Researcher: A binder has to shield a site's greasy side chains from water while satisfying the polar and charged groups among them. How does a nanobody manage that on this bacterial PIN domain-containing protein?

The target is: MVEVISLVDTNVLIRFLTNDRNPKYKALYSFFDSLEKGDIKAELKLIVLFQTVFVLKSYYEVPKKSIAKALLTILKLKGLKIKDKKIVIRTLELWNTHNIEIVDCYLIACLENDKQHLLYSYDRDFDKHNIRRKEP

The starting nanobody is: EVQLVESGGGLVQPGGSLTLSCAASGFDGDFLYTAWYRQAPGKKRELVAGITIVGFAHYMDSVKGRFTISRDNAKNSVYLQMNSLRAEDTAVYYCATFLGAGGGRSFVWGQGTLVTVSS

Here is the predicted structure of the unmutated complex.
């Protein structure tokens, strides 16, 4: 069974967080108000979250800690759904506290409490984390 | 109960300065967006300035260059530095914050702080 749910695009998050190119800012904040209350439900796909990170970091030059704080706060909105939310939250926390790329933080978050599965990687830097690693 | 407390209002001469502050009680999360509004007697409440959690600010035209909005994420506080004050800046100033804490509250408004600019 496929559940169909509304989606949030990167531009919506960017305009909300930067107020750049946002001539209808009242409507946008009303939309986020509806998400907070749970009156509207929408899904944030992981790739959209990562794209938002890239745009804020590279184009808007937002400091990493500010990006992590903003996204962690947005994930608390009642109507905003994201698959594997605990893993995503942990990804942002790891990213905020370590000098590690966000994709690597995601891999660590997926595996750090998993005794059964391992990461196939040549990167020995993963050995510093509570995950199992093996070269293919 | 989330409550916003404005402070820093008062009586000041034209050309003077004031710093308004907005702090939350009963809330240990972060402000996603905070705005200052003002309302003069007999007029509509109007947006003065706003700032997002990532530090981007916007202003109404009549205050650009005179007012600066800022935030202190460690204290979870937002400030409005008002310089070169004019008589037409006289109003009750309100902070409004979009909290995003997942507590079921959207915008929270303070009770206001009076700014009077008079000779």
């Amino acid at each position: 069974m496929v559940e169909v749910i509304s989606l949030v695009d990167t531009n919506v998050l960017i305009r909300f967080l930067t107020n750049d190119r946002n001539p209808k800012y009242k409507a946008l904040y009303s939309f986020f108000d509806s998400l907070e209350k749970g009156d509207i439900k929408a899904e944030l796909k992981l790739i959209v979250l990562f794209q938002t990170v890239f745009v804020l970091k590279s184009y808007y030059e937002v400091p990493k800690k500010s990006i992590a704080k903003a996204l962690l706060t947005i994930l608390k909105l009642k109507g905003l759904k994201i698959k594997d939310k605990k893993i995503v939250i942990r990804t942002l926390e790891l990213w905020n506290t370590h000098n590690i790329e966000i994709v690597d933080c995601y891999l660590i978050a997926c595996l750090e409490n998993d005794k059964q599965h391992l990461l196939y990687s040549y990167d020995r830097d993963f050995d510093k984390h509570n995950i199992r690693r093996k070269e293919p | 109960e989330v409550q916003l407390v404005e402070s820093g209002g008062g009586l000041v001469q034209p050309g003077g300065s004031l710093t308004l502050s907005c702090a939350a009680s009963g809330f240990d999360g972060d402000f996603l967006y905070t705005a200052w509004y003002r309302q003069a007697p007999g007029k509509k409440r109007e947006l003065v300035a706003g700032i997002t959690i990532v530090g981007f600010a916007h202003y109404m035209d009549s205050v650009k260059g005179r007012f600066t909005i800022s935030r202190d994420n460690a204290k979870n506080s937002v400030y409005l530095q008002m310089n070169s004050l004019r008589a037409e800046d006289t109003a009750v100033y309100y902070c409004a914050t979009f909290l995003g804490a997942g507590g079921g509250r959207s915008f929270v408004w303070g009770q206001g702080t009076l700014v009077t600019v008079s000779s």

Modeller: All structures and outcomes here come from computation, not measurement. Numbering is sequential along each chain and follows no antibody scheme. Every replacement is in the binder and is made on the running best.

Researcher: What do p.Val54Leu in CDR2 and p.Gly103Ser in CDR3 do?

Modeller: The modelled interface improves, and this mutant becomes the running best. Leu54 keeps valine's contacts with target Leu17 and Val62 and also reaches Leu56, Ser66 and Ala70, apparently filling a largely hydrophobic patch. Ser103 retains the backbone hydrogen bond to target Glu36 and bonds through its hydroxyl too. Either replacement could be responsible.

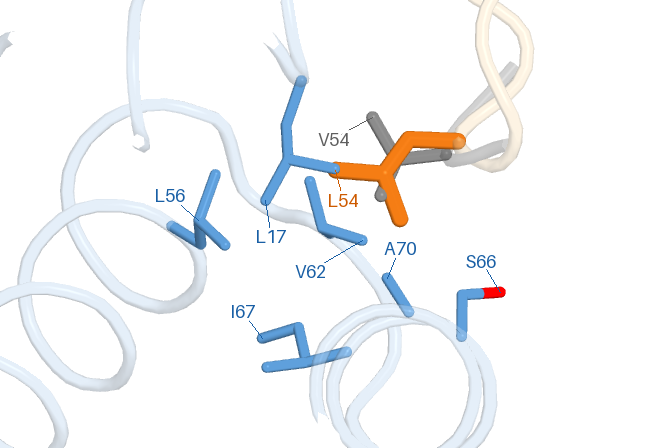
The p.Val54Leu site, with the old side chain gray, the new one orange and target residues including Leu17, Leu56 and Val62 blue. Each close-up shows one of several predicted models, with close polar atoms joined by dashes; a bond that most other predictions lack is treated as absent in the text.

Researcher: And p.Phe98Ser with p.Arg105Asp, both in CDR3?

Modeller: That mutant underperforms in silico. Phe98 rests against target Phe16, Phe32, Asp33, Glu36 and Leu77, whereas serine holds no lasting contact, and the binder shifts. Arg105 only grazes the target; Asp105 pairs with target Lys37 but approaches the like-charged Asp33. Lost packing and repulsion may both contribute.

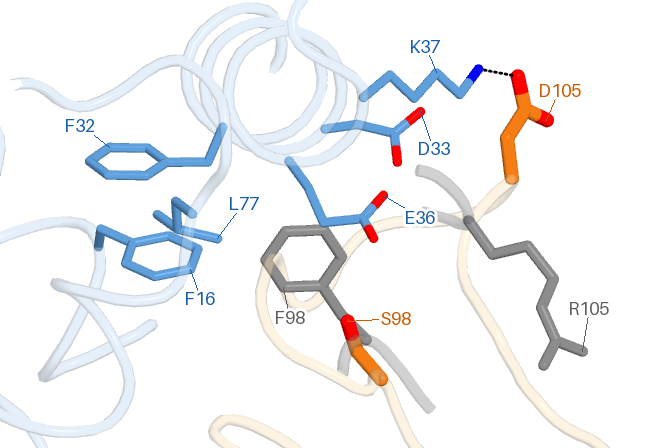
Replacements p.Phe98Ser and p.Arg105Asp with target Phe16, Phe32, Asp33 and Lys37.

Researcher: What about p.Gly104Ala and p.Ser106Asp in that loop?

Modeller: The modelled interface deteriorates sharply. Hydrogen bonds from the Gly104 backbone to target Glu36 and from Ser106 to target Asp33 disappear. Asp106 forms a salt bridge with target Lys37, but placing a carboxylate beside Asp33 probably works against it.

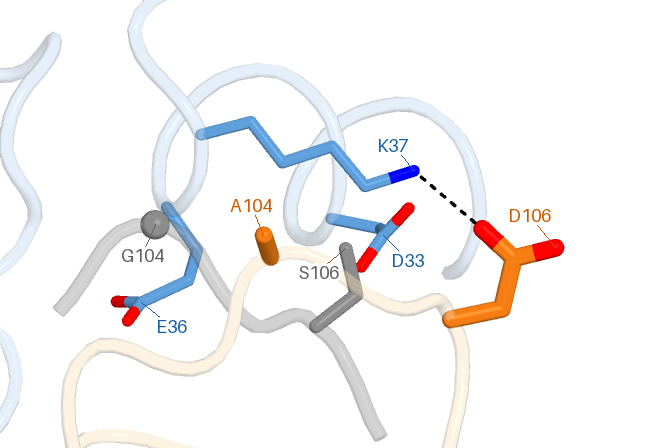
Replacements p.Ser106Asp and p.Gly104Ala with target Asp33, Glu36 and Lys37.

Researcher: How does CDR3 respond to p.Ala101Pro with p.Arg105Asp?

Modeller: In silico, the mutant underperforms. Pro101 packs more closely than alanine against target Lys76 and Leu77, while position 105 stays peripheral. However, binder Gly102 and Ser103 lose their backbone hydrogen bonds to the target, suggesting that proline's rigid ring distorts the loop.

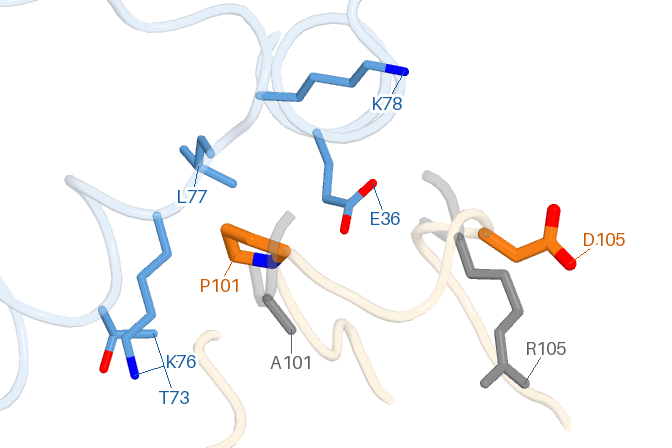
Replacements p.Ala101Pro and p.Arg105Asp with target Glu36, Lys76 and Leu77.

Researcher: And p.Leu32Ile in CDR1 with p.Gly102Glu in CDR3?

Modeller: This pair underperforms badly in silico. Ile32 keeps target Phe16 and Thr73 but loses Ile74. Glu102 gives up glycine's backbone bonds to target Glu36 and Lys76, perhaps because an acidic side chain fits poorly so near Glu36.

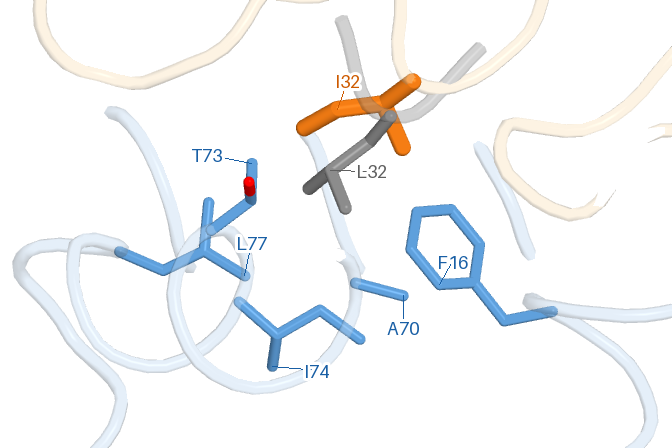
The p.Leu32Ile site with target Phe16, Thr73 and Ile74.

Researcher: What if p.Phe56Val in CDR2 accompanies p.Phe98Ser?

Modeller: The modelled interface deteriorates greatly. Phe56 spans target Thr18, Tyr60 and Val62, but valine reaches only Thr18, and Ser98 merely brushes target Asp33 and Glu36. The binder shifts, and its Thr52 loses a hydrogen bond to the target's Leu17 backbone. The aromatic rings plausibly act as anchors.

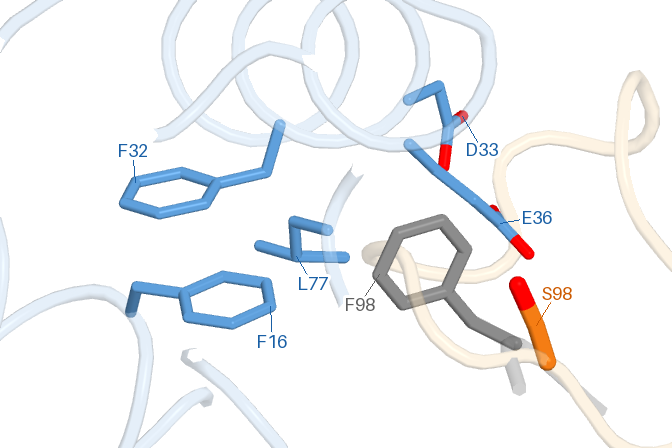
The p.Phe98Ser site with target Phe16, Phe32 and Leu77.

Researcher: How about p.Tyr33Gly in CDR1 with p.Phe56Leu?

Modeller: It underperforms by a wide margin in silico. The rings that lie against target Tyr29 and against Thr18, Tyr60 and Val62 are gone. The mutant cannot be placed reliably on the target, so lost packing is only a possible explanation.

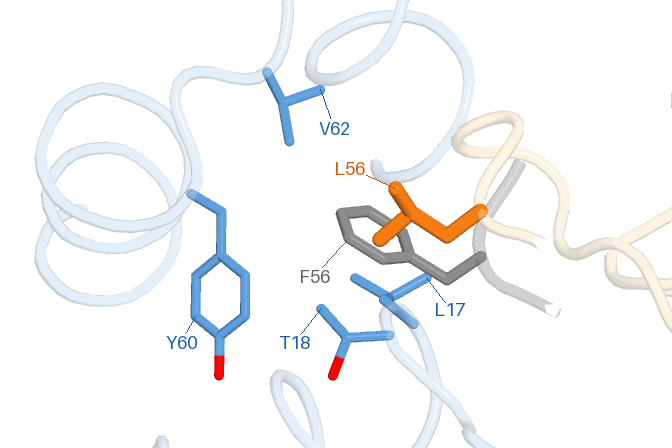
The p.Phe56Leu site with target Thr18, Tyr60 and Val62.

Researcher: What comes of p.Phe98Ile and p.Gly102Leu?

Modeller: Here the modelled interface deteriorates. Isoleucine is hydrophobic but misses target Phe16 and Leu77, which the ring reaches. Leu102 trades glycine's backbone bonds for packing against target Lys76, and binder Ser103 and Gly104 lose theirs to target Glu36. Hydrophobicity seems insufficient without a matching shape.

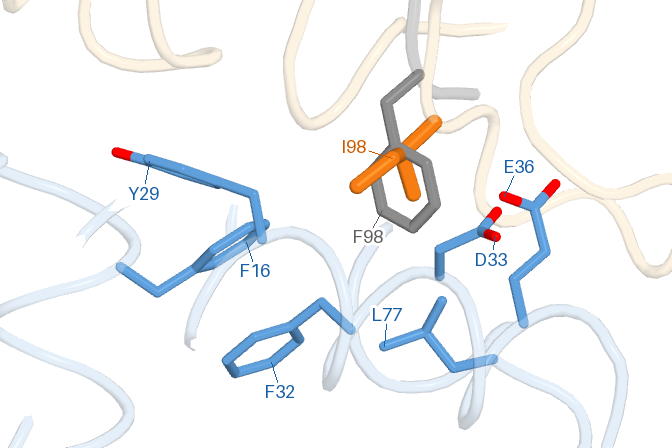
The p.Phe98Ile site with target Phe16, Phe32 and Leu77.

Researcher: And p.Leu32Val with p.Gly102Asn?

Modeller: That mutant underperforms severely in silico, and its position on the target is uncertain. Valine may be too short to match leucine's reach to target Phe16, Thr73 and Ile74, and asparagine may disturb the backbone bonds that glycine makes.

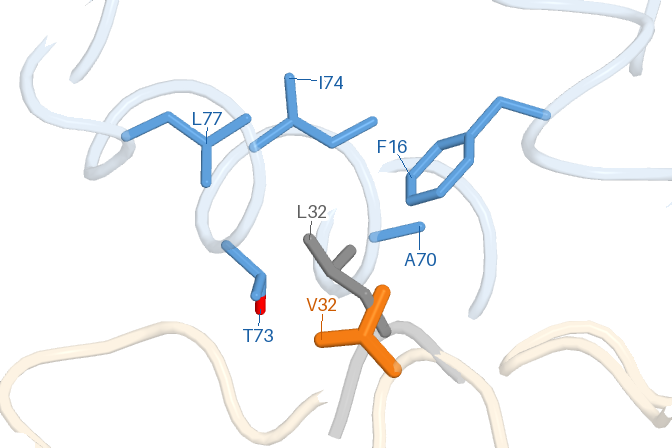
The p.Leu32Val site with target Phe16, Thr73 and Ile74.

Researcher: What about p.Gly100Ala and p.Phe107Trp in CDR3?

Modeller: This mutant outperforms the running best in silico and takes its place. Where glycine only skims the surface, Ala100 settles against target Thr73 and Leu77, its methyl probably filling a small gap. Trp107 lightly touches target Tyr29 and Asp33, whereas phenylalanine has no stable partner. Binder Ala101 also gains a backbone bond to target Glu36, although the Ser103 hydroxyl loses its bond. The replacements' contributions cannot be separated.

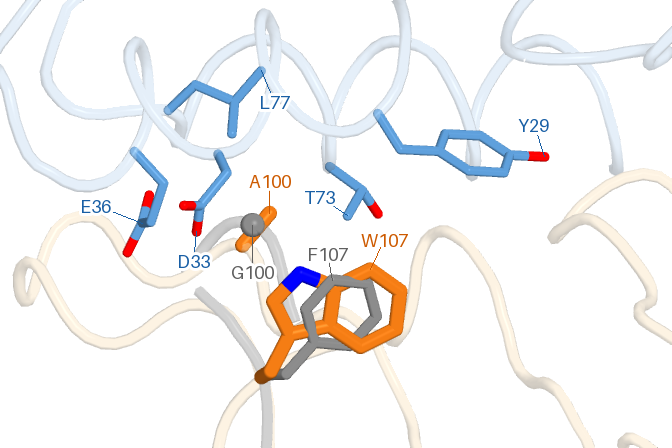
Replacements p.Gly100Ala and p.Phe107Trp with target Tyr29, Asp33, Thr73 and Leu77.

Researcher: How does p.Gly29Phe in CDR1 fare with p.Trp107Tyr?

Modeller: The modelled interface deteriorates. Binder position 29 finds no lasting partner either way, and Tyr107 loses the light touch on target Tyr29 and Asp33. Tryptophan's larger ring may matter, but these contacts explain little.

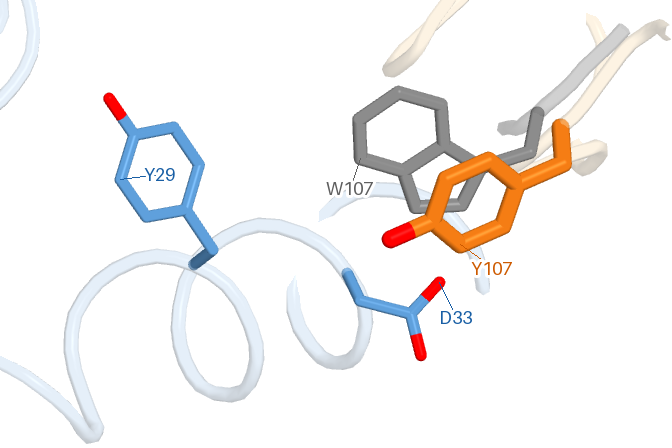
The p.Trp107Tyr site with target Tyr29 and Asp33.

Researcher: Suppose p.Thr52Gln and p.Phe56Ser in CDR2 join p.Ala100Gln and p.Ala101Tyr in CDR3?

Modeller: The combination underperforms heavily in silico, with no dependable placement. It removes the Phe56 ring, alters the threonine that bonds to target Leu17, and puts bulk where alanines meet target Thr73, Leu77 and Glu36. Any of these could be the cause.

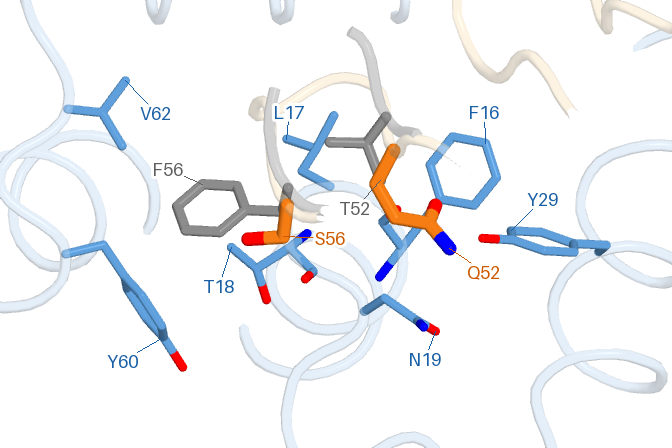
Replacements p.Thr52Gln and p.Phe56Ser, overlaid on the earlier design's pose, with target Leu17, Thr18 and Tyr60.

Researcher: And p.Phe56Val and p.His58Lys in CDR2, with p.Gly104Glu and p.Arg105Asp?

Modeller: The modelled interface deteriorates markedly. Val56 gains target Asn19 but loses Tyr60 and Val62, while Lys58 replaces histidine's bond to Asn19 with one to its backbone. Glu104 forfeits glycine's bond to target Glu36, and Asp105 makes no stable contact. The new polar contacts apparently cannot offset the losses.

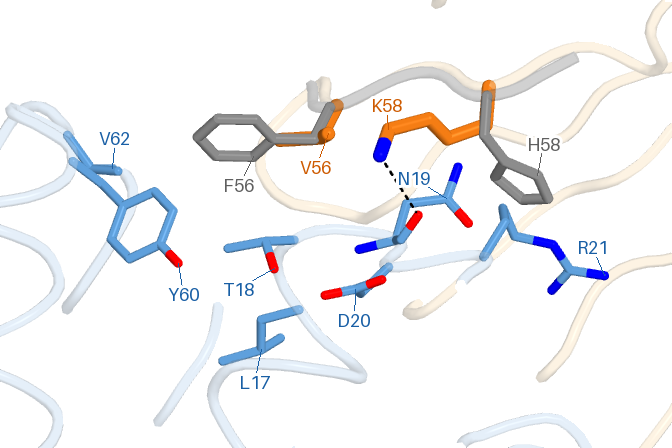
Replacements p.Phe56Val and p.His58Lys with target Asn19, Arg21, Tyr60 and Val62.

Researcher: What do p.Asp30Thr in CDR1 and p.Phe56Tyr give?

Modeller: A mutant that underperforms in silico. Thr30 still touches target Lys69 but, being neutral, loses the salt bridge. Tyr56 keeps only target Thr18, so its hydroxyl may be unwelcome near Tyr60 and Val62.

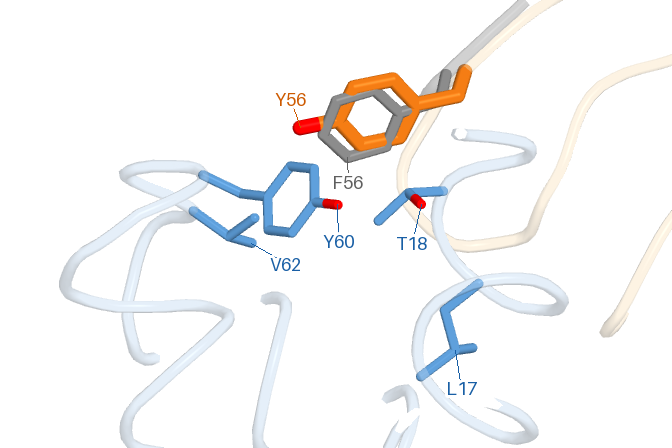
The p.Phe56Tyr site with target Thr18, Tyr60 and Val62.

Researcher: How about p.Leu99Arg with p.Trp107Met in CDR3?

Modeller: With those, the modelled interface deteriorates. Position 99 only grazes target Glu36 before and after. Met107 loses the light contact with target Tyr29 and Asp33, and binder His58 loses its bond to target Asn19. These modest changes leave the cause unclear.

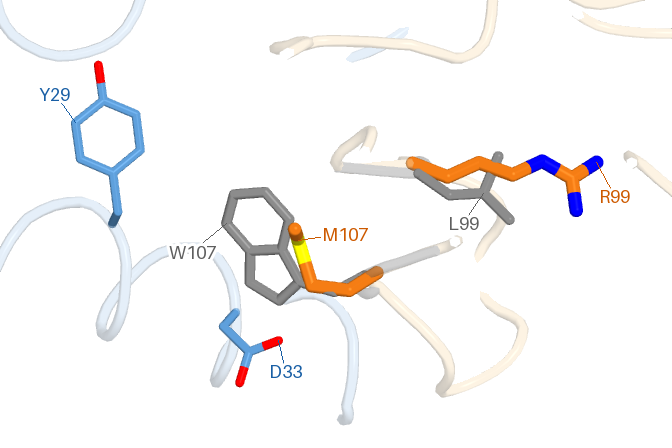
Replacements p.Trp107Met and p.Leu99Arg with target Tyr29 and Asp33.

Researcher: And p.Tyr33Gln and p.Thr34Ser in CDR1, with p.Leu99Glu and p.Ala101Ser in CDR3?

Modeller: The modelled interface improves, making this the running best. Gln33 keeps tyrosine's contact with target Tyr29, and also packs against target Phe16 and hydrogen-bonds to its backbone, which a flexible amide is well suited to do. Position 34 still lacks a stable contact, 99 still grazes target Glu36, and 101 keeps its backbone bond there. Binder Trp107 now rests on target Asp33. Glutamine shows the clearest change, but no mutant isolates it.

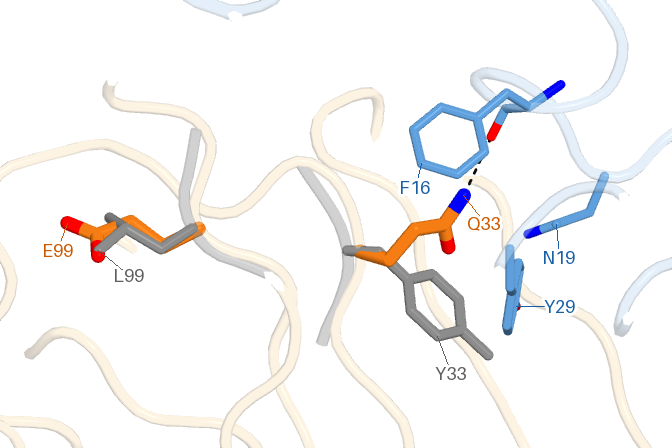
Replacements p.Tyr33Gln and p.Leu99Glu with target Phe16, Asn19 and Tyr29.

Researcher: Which design is best overall?

Modeller: That one, which far outperforms the start in silico. It carries p.Tyr33Gln, p.Thr34Ser, p.Val54Leu, p.Leu99Glu, p.Gly100Ala, p.Ala101Ser, p.Gly103Ser and p.Phe107Trp.

Its sequence is: EVQLVESGGGLVQPGGSLTLSCAASGFDGDFLQSAWYRQAPGKKRELVAGITILGFAHYMDSVKGRFTISRDNAKNSVYLQMNSLRAEDTAVYYCATFEASGSGRSWVWGQGTLVTVSS

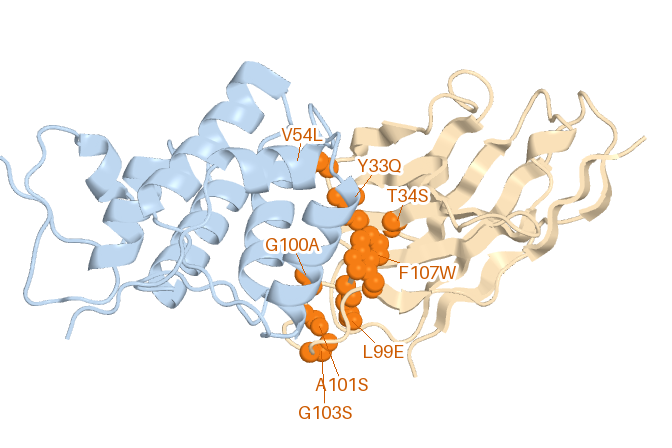
The whole final complex, with the target pale blue, the binder pale orange and side chains that differ from the start as orange spheres.

Researcher: So what does this target want from a binder?

Modeller: Since the replacements come in groups, preferences at single positions are inferred. The predictions favor closely fitted hydrophobic side chains: Leu32 and Phe98 around target Phe16, Leu54 against target Leu17 and Val62, and Phe56 against target Tyr60. A small Ala100 suits target Thr73 and Leu77, and a broad Trp107 suits target Tyr29 and Asp33.

Among polar contacts, they favor Gln33 and Thr52 bonding to the target's backbone, His58 to target Asn19 and Ser106 to target Asp33, with Asp30 opposite target Lys69. Binder positions 101 to 104 do best with small residues, including glycine at 102 and 104, whose backbone can gather around target Glu36.

The predictions favor avoiding substitutes for the phenylalanines at 56 and 98, beta-branched residues at 32, proline or bulk in that small-residue stretch, and acidic side chains at 105 or 106, near target Asp33 and Glu36.